# A nanobody against ribonuclease P protein component 1

One arginine stood out at this site: it sat in a strand of the target, where both the first and second binding loops of the starting nanobody met it. The target was ribonuclease P protein component 1 from a Candidatus Woesearchaeota archaeon, possibly just one domain of it. All structures and binding outcomes here were predicted by computer, and none was measured.

Target sequence: MKKGLNLVKGELIGSAVKIVKAKNRSLEGLEGRIIDETQHTFVILQNKKRRTVLKDQIMIAYFPEHRLKVEGRLLKGKPEDRMKQKVKTK

Starting nanobody: QVQLVESGGGSVQAGGSLRLSCVASGDTDYIETMGWFRQAPGKEREGVAALRVSNGNTYYADSVKGRFTVSLDNAKNTVYLQMNSLKPEDTALYYCAAREVLLSLYRGTIVTMYWGQGTQVTVSA

Structure prediction before any mutation:
């Protein structure tokens, strides 16, 4: 879907997110709003508490505003690098 | 992981109305789209109506536009199909369907479909 590709290729700051699967299982179920992003991390705000999450830990993220699950590898890198990323479409 | 149970089918004369219901249970948080398909004897299954959960946008087959309305009660995880001005050609087994979407870097968009067992609608002349 082109809408899902636009989400991944765009700015993720401001998006609601839930970590569905992660390498560190204590991260599963973490949800909040992305308030900052680096090449390797998200900062997620939940109930006024900031959590820094390594992108490498995320196997599946869920974006409830779009009702889309996204593989973590699609979220790696800075936004400008993701805009150049090749993603297969079905 | 998602179970769909339809109800509300039956027999009705042409020009009549029926309302189908479909209750979703299980891991319903991840459903992206809910909708209705139908299959008449000897024909291929066809999409009838669908509703995107995130924004409420609806889609209808040309053959049912203006007569059928799909709606969602998200609190009850229930999708409805209001069928008005029914015609004999609407006779079919009606299936509820739900769709999950996963974006994968190397496999593209992966769609998982969940189906109900169907409810019969019969419209007599």

Numbering ran sequentially along each chain, without an antibody scheme. The arginine was target R67. The nanobody's CDR1 and CDR2 loops gathered around it, while CDR3 paired backbone to backbone with target K69 and E71. Each variant was built on, and compared with, the incumbent, the best design up to that point. All swaps were in the nanobody.

## Along the target strand

The first variant combined E32F in CDR1 with L105A in CDR3. E32 had rested against target R67, while L105 had touched target R73, L74 and Q85 and hydrogen-bonded to E71 through its backbone. In a word, the prediction was "better", and this became the incumbent. F32 lay against target L68, A105 kept all but the Q85 contact, and nanobody Y106 gained a hydrogen bond to R73. Phenylalanine plausibly suited the greasy leucine, though neither swap could be credited alone.

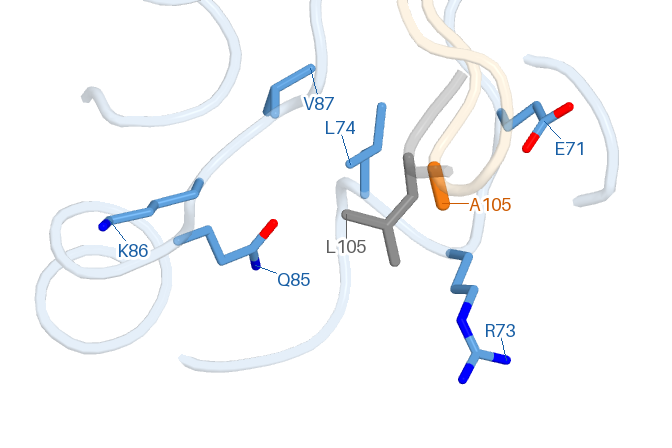
L105A near target E71, R73, L74 and Q85, with the old side chain gray, the new one orange and target residues blue. Only one of the repeated predictions is pictured each time, with dashes for its possible hydrogen bonds; only those that persist from model to model count as bonds in the text.

Consider next L102P with G108I, both in CDR3. L102 had leaned on target K69 and V70, and G108 had only grazed K88 and T89. The pair greatly worsened predicted binding, and no reliable complex emerged. Proline may have distorted the paired backbone, or isoleucine may have lacked room.

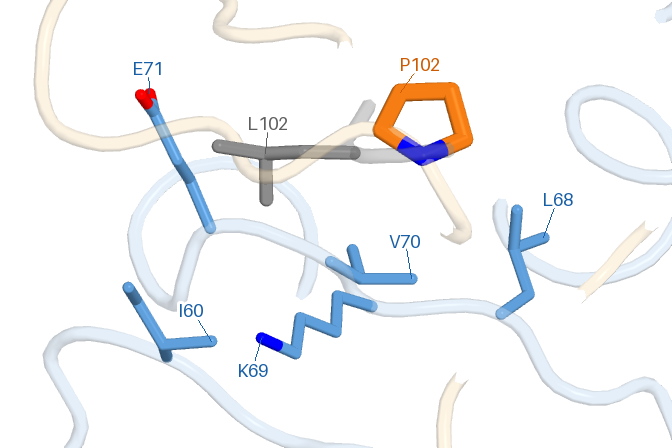
L102P, laid onto the earlier pose, near target K69 and V70.

Y30G and S54G removed side chains that had touched target V20, Y62 and K69 in the first case, and H66 in the second. Upon these swaps, the complex was predicted to form far less readily. Its arrangement was uncertain; the glycines probably cost contact surface and loosened their loops.

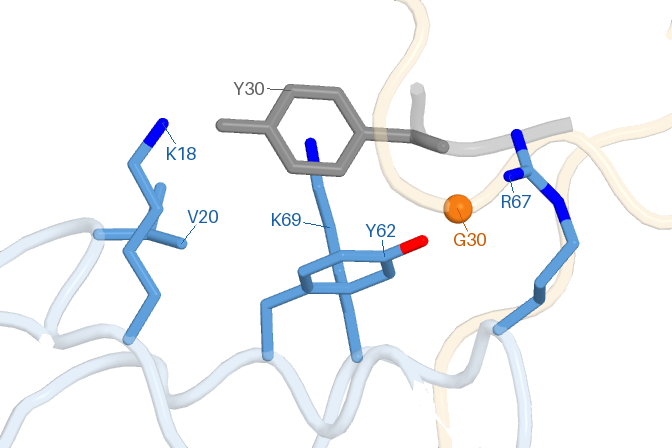
Y30G near target V20, Y62 and K69.

L103F changed a CDR3 leucine that had nestled among target G4, L68 and V70, its backbone bonded to K69 and E71. Here, modelled binding got much worse. F103 kept those contacts and added target L5, so the contacts did not explain the loss. A rigid ring may have fitted the space poorly.

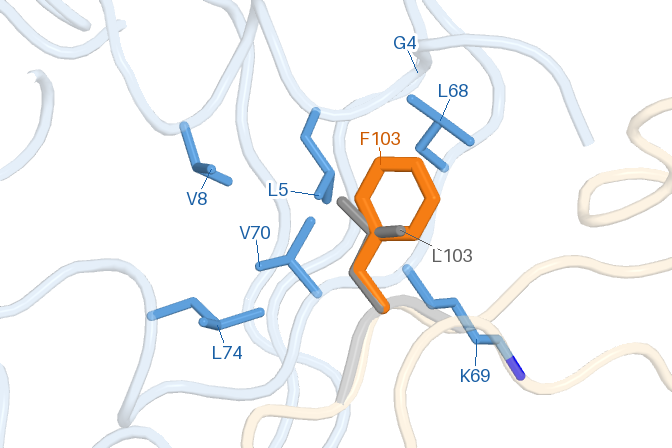
L103F among target G4, L5, L68 and V70.

## The patches around Y62 and L68, and the far end of CDR3

Y30L came with T109G. Y30 had covered target V20, Y62 and K69, and T109 had touched target M1. With both swaps made, predicted recognition deteriorated. L30 retained Y62 and K69 but missed V20, while G109 formed a backbone hydrogen bond with target K88. Lost side-chain surface may have outweighed that bond.

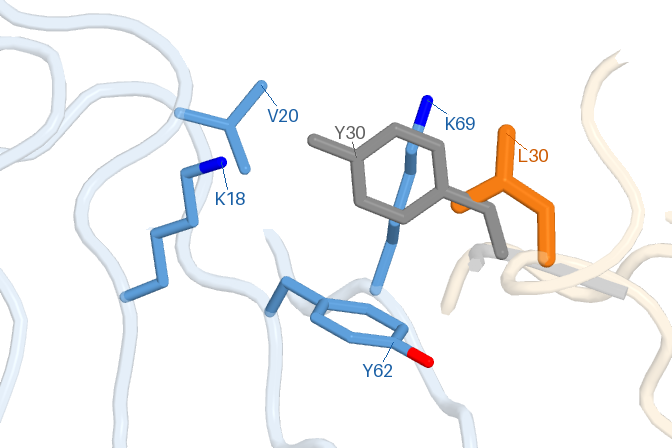
Y30L near target V20, Y62 and K69.

F32Q replaced the ring that had lain against target L68. When it was introduced, the modelled complex was weaker. Q32 touched R67 instead, as the original glutamate had. This single swap suggested that a hydrophobic contact with L68 was worth more than a polar side chain beside R67.

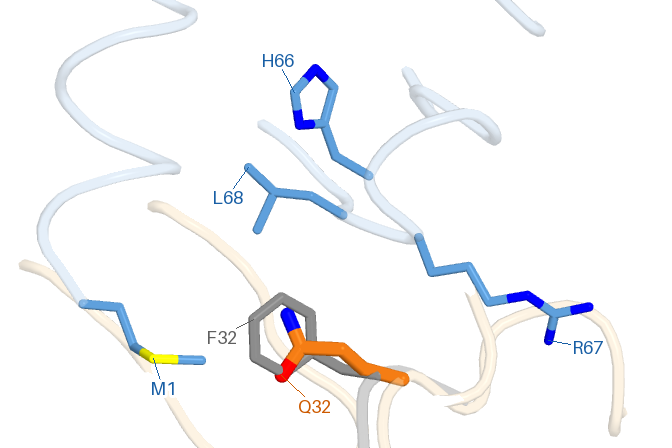
F32Q near target R67 and L68.

I110V shortened a CDR3 residue that had made no lasting contact with the target. The one-word verdict on predicted binding was "better", and the variant became the incumbent. V110 made no lasting contact either, which left the gain unexplained; an effect on loop shape was possible.

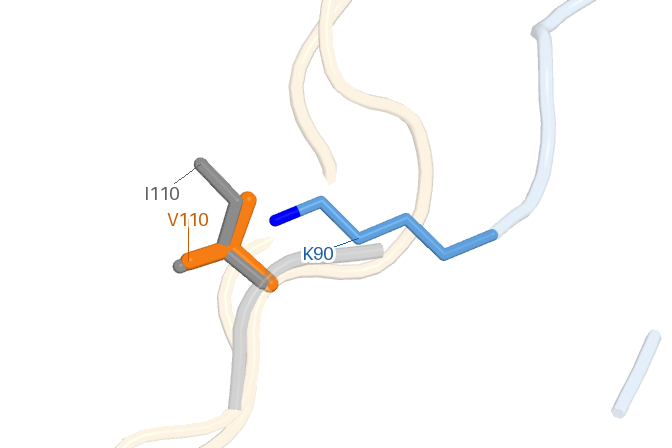
I110V with target K90.

Consider I31Y with F32D, at CDR1 positions that had supplied a backbone hydrogen bond to target R67 and the contact with L68, respectively. Together they worsened predicted binding. Y31 kept the bond, but D32 merely brushed R67. Among other shifts, nanobody T28 lost its bond to R67, S54 left target H66, and L103 traded target L68 for L5. Losing the ring was again a plausible cause, despite aspartate's opposite charge to the arginine.

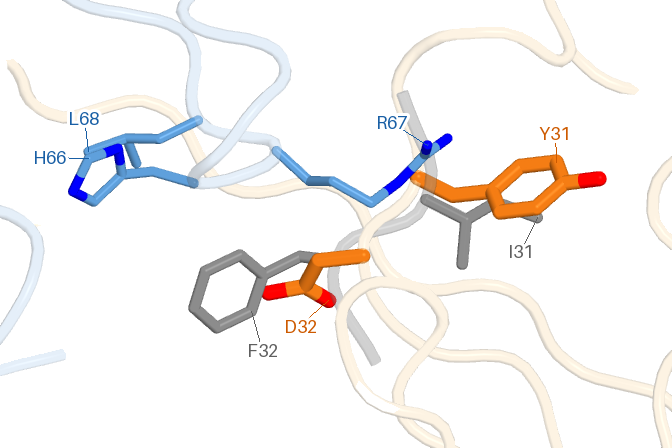
I31Y and F32D near target H66, R67 and L68.

## On either side of K69

L103G removed the side chain seated among target G4, L68 and V70. Upon this swap, the complex was expected to form far less readily, and the nanobody could not be placed with confidence. Glycine probably left a hydrophobic space empty and made the paired backbone too flexible.

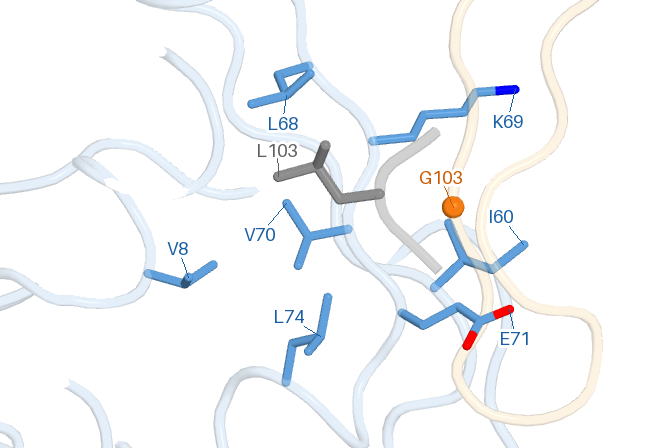
L103G, laid onto the earlier pose, near target L68, K69, V70 and E71.

Y30F and I31K altered the tyrosine resting on target Y62 and K69 and the isoleucine whose backbone bonded to R67. For this pair, computed binding got much worse, with no dependable placement. A new lysine near target R67 and K69 may have been repelled, although the missing hydroxyl could also have mattered.

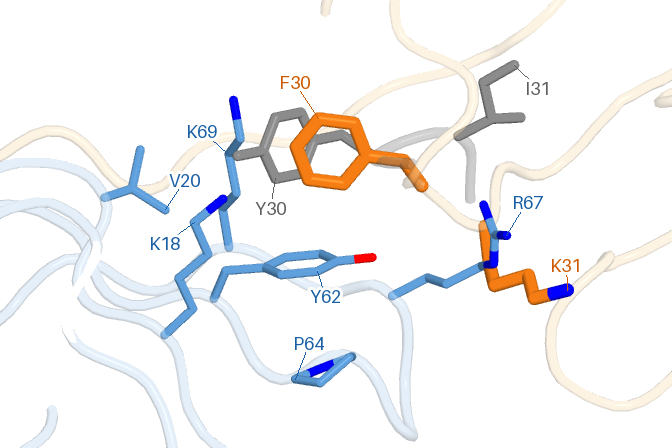
Y30F and I31K, laid onto the earlier pose, near target Y62, R67 and K69.

F32G accompanied V53M in CDR2. F32 had touched target L68, and V53 had touched R67. Once these swaps were made, predicted recognition deteriorated sharply. M53 stayed against R67, G32 scarcely reached it, and nanobody T28 lost its bond to it. New contacts from Y30 to target K18 and E100 to K69 evidently did not compensate. The result fitted a need for the ring at 32, though methionine may have contributed.

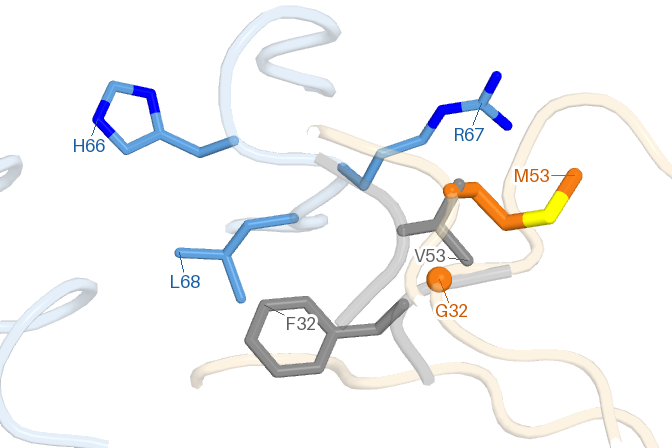
F32G and V53M near target R67 and L68.

## Around E71 and the hydrophobic space nearby

S104K replaced a CDR3 serine that had touched and hydrogen-bonded to target E71. When it was introduced, the predicted complex was weaker. K104 still touched E71 but formed neither that bond nor a salt bridge, and nanobody R107 lost its own salt bridge to E71. The long lysine apparently disturbed an arrangement that the short serine allowed.

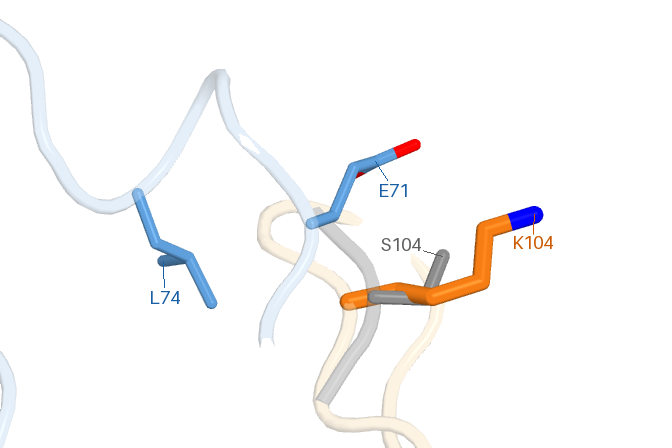
S104K near target E71 and L74.

S104N with R107P changed both of those partners of target E71, the hydrogen-bonding serine and the salt-bridging arginine. Summed up briefly, the prediction was "far worse". No trustworthy complex was obtained. Proline could not supply the salt bridge and may also have bent the loop, while asparagine's share remained unknown.

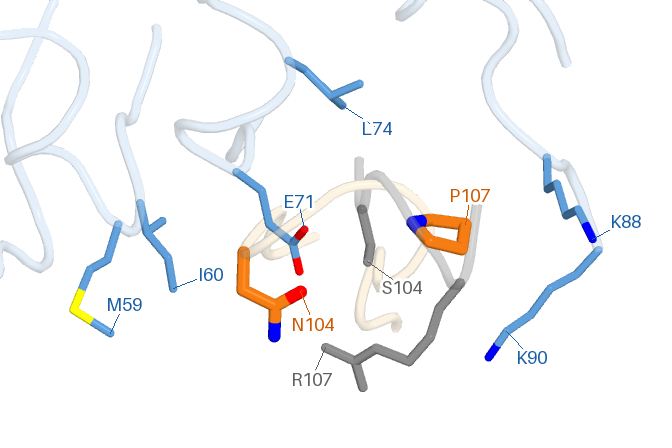
S104N and R107P, laid onto the earlier pose, near target E71 and L74.

Consider L103Y, another replacement for the leucine among target G4, L68 and V70. It worsened modelled binding. Y103 kept the leucine's contacts, added L5, and hydrogen-bonded to the backbone of target M1, G4 and L5. Those bonds might explain why it suffered less than phenylalanine had on an earlier incumbent. With glycine also disfavored, the space seemed to prefer leucine's size and shape.

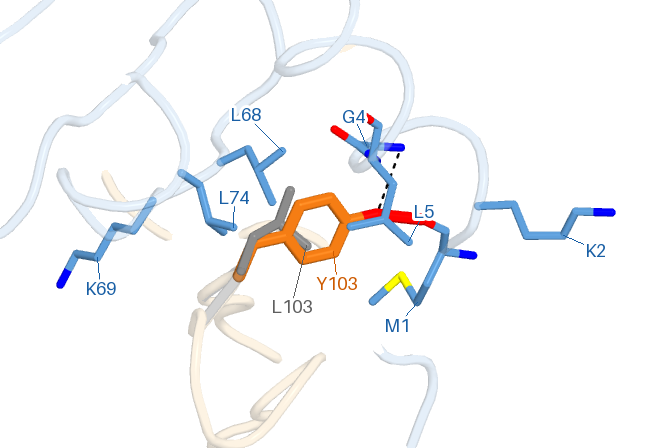
L103Y near target M1, G4, L5 and L68.

Y30L returned, now with S104F. Y30 had rested on target Y62 and K69, and S104 had hydrogen-bonded to E71. Upon these swaps, the modelled complex formed far less readily. Both new residues touched the same partners, but the serine's bond vanished, as did the nanobody's R107 salt bridge to E71 and D29 backbone bond to R67. E100 gained contact with K69. As with lysine, bulk at 104 probably disrupted the polar contacts to E71, though L30 may have added to the loss.

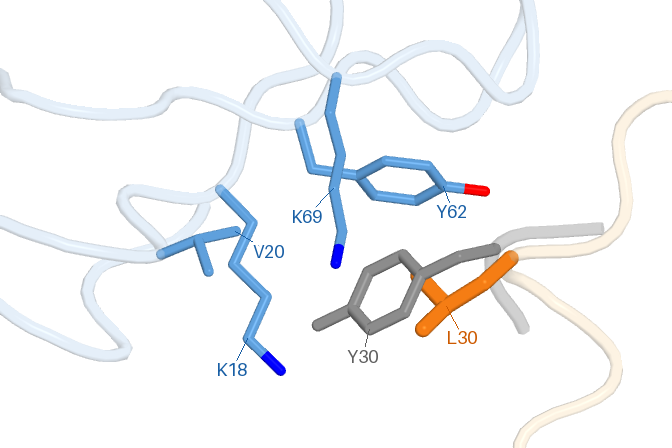
Y30L near target Y62 and K69.

## The basic residues R73, R67 and K69

T33S came with Y106D. T33, in CDR1, had no persistent target contact, while Y106, in CDR3, had leaned on target R73. In this case, predicted binding got better, and the variant became the incumbent. S33 likewise stayed off the target, but D106 formed a salt bridge with R73. That charge pairing was the likelier explanation, although it was not tested alone.

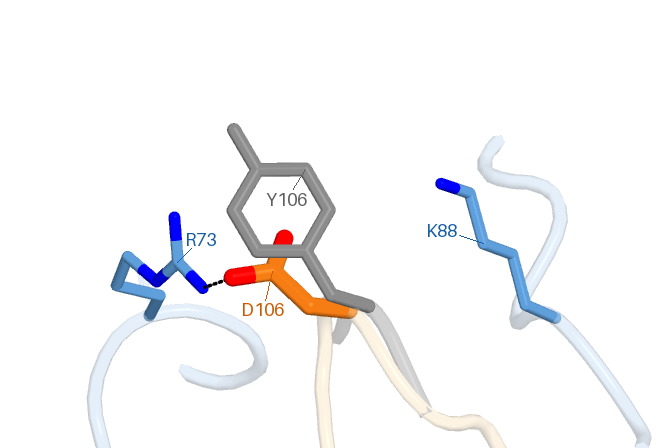
Y106D near target R73 and K88.

V53Q replaced the valine lying against target R67. With this swap made, predicted recognition continued essentially unaltered, and the incumbent stayed. Q53 still touched R67; nanobody S54 gained contact with that arginine while T28 lost its bond to it. The position seemed to tolerate a polar side chain.

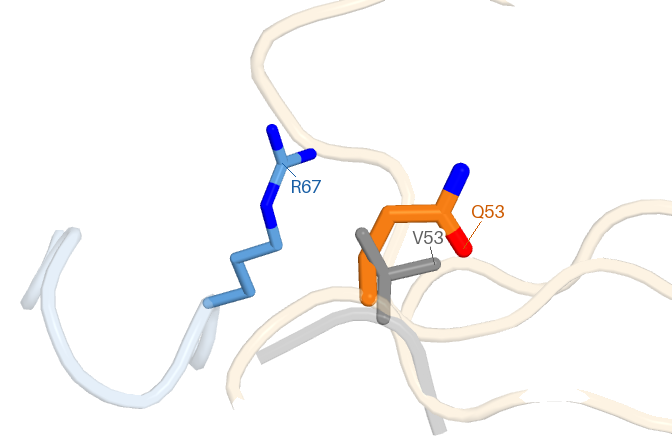
V53Q beside target R67.

E100W changed a CDR3 glutamate that had formed a salt bridge with target K69 in the starting design but by now only skimmed it. When it was introduced, the computed complex was weaker. W100 hardly reached K69 either, so direct contacts offered little explanation. Losing a negative charge near a basic surface, or crowding the loop, might have been responsible.

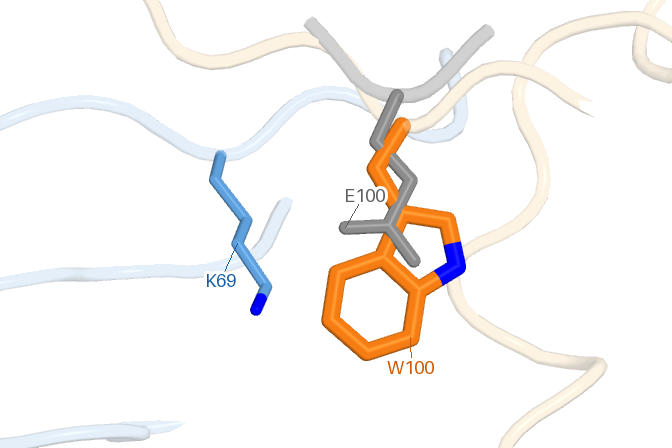
E100W near target K69.

## The whole interface

The best design overall carried E32F, T33S, L105A, Y106D and I110V. It was predicted to bind far better than the start, with a confidently modelled interface.

Final nanobody: QVQLVESGGGSVQAGGSLRLSCVASGDTDYIFSMGWFRQAPGKEREGVAALRVSNGNTYYADSVKGRFTVSLDNAKNTVYLQMNSLKPEDTALYYCAAREVLLSADRGTVVTMYWGQGTQVTVSA

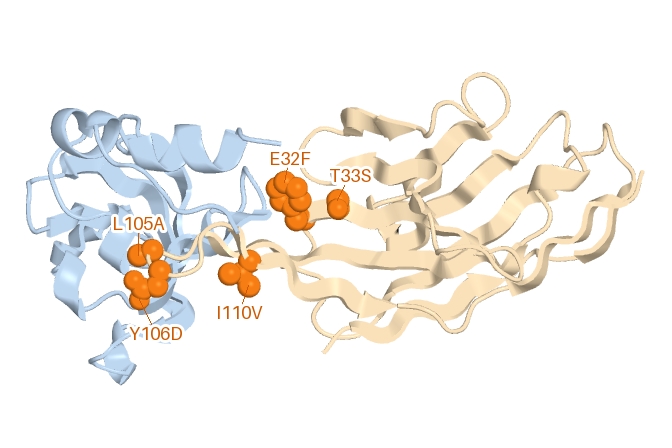
The final complex, with the target pale blue, the nanobody pale orange and the side chains that differ from the start as orange spheres.

The predictions favored a binder that followed the target strand from R67 to E71, with CDR1 backbone bonded to R67 and CDR3 positions 101 and 103 paired with K69 and E71. Among side chains, they favored leucine at 103 near target G4 and V70, phenylalanine at 32 against L68, and a small hydrogen-bonding serine at 104 beside E71. On evidence from paired swaps, they also favored tyrosine at 30 over target V20, Y62 and K69, and aspartate at 106 opposite R73. Alanine sufficed at 105, valine or glutamine served at 53, and valine was preferred to isoleucine at 110 for unclear reasons.

The predictions argued against rings or glycine at 103, polar residues or glycine at 32, bulk at 104 and tryptophan at 100. Variants with proline at 102 or 107, or lysine at 31, also fared badly, though each carried a second swap. Throughout, additional contacts were no guarantee of better predicted binding.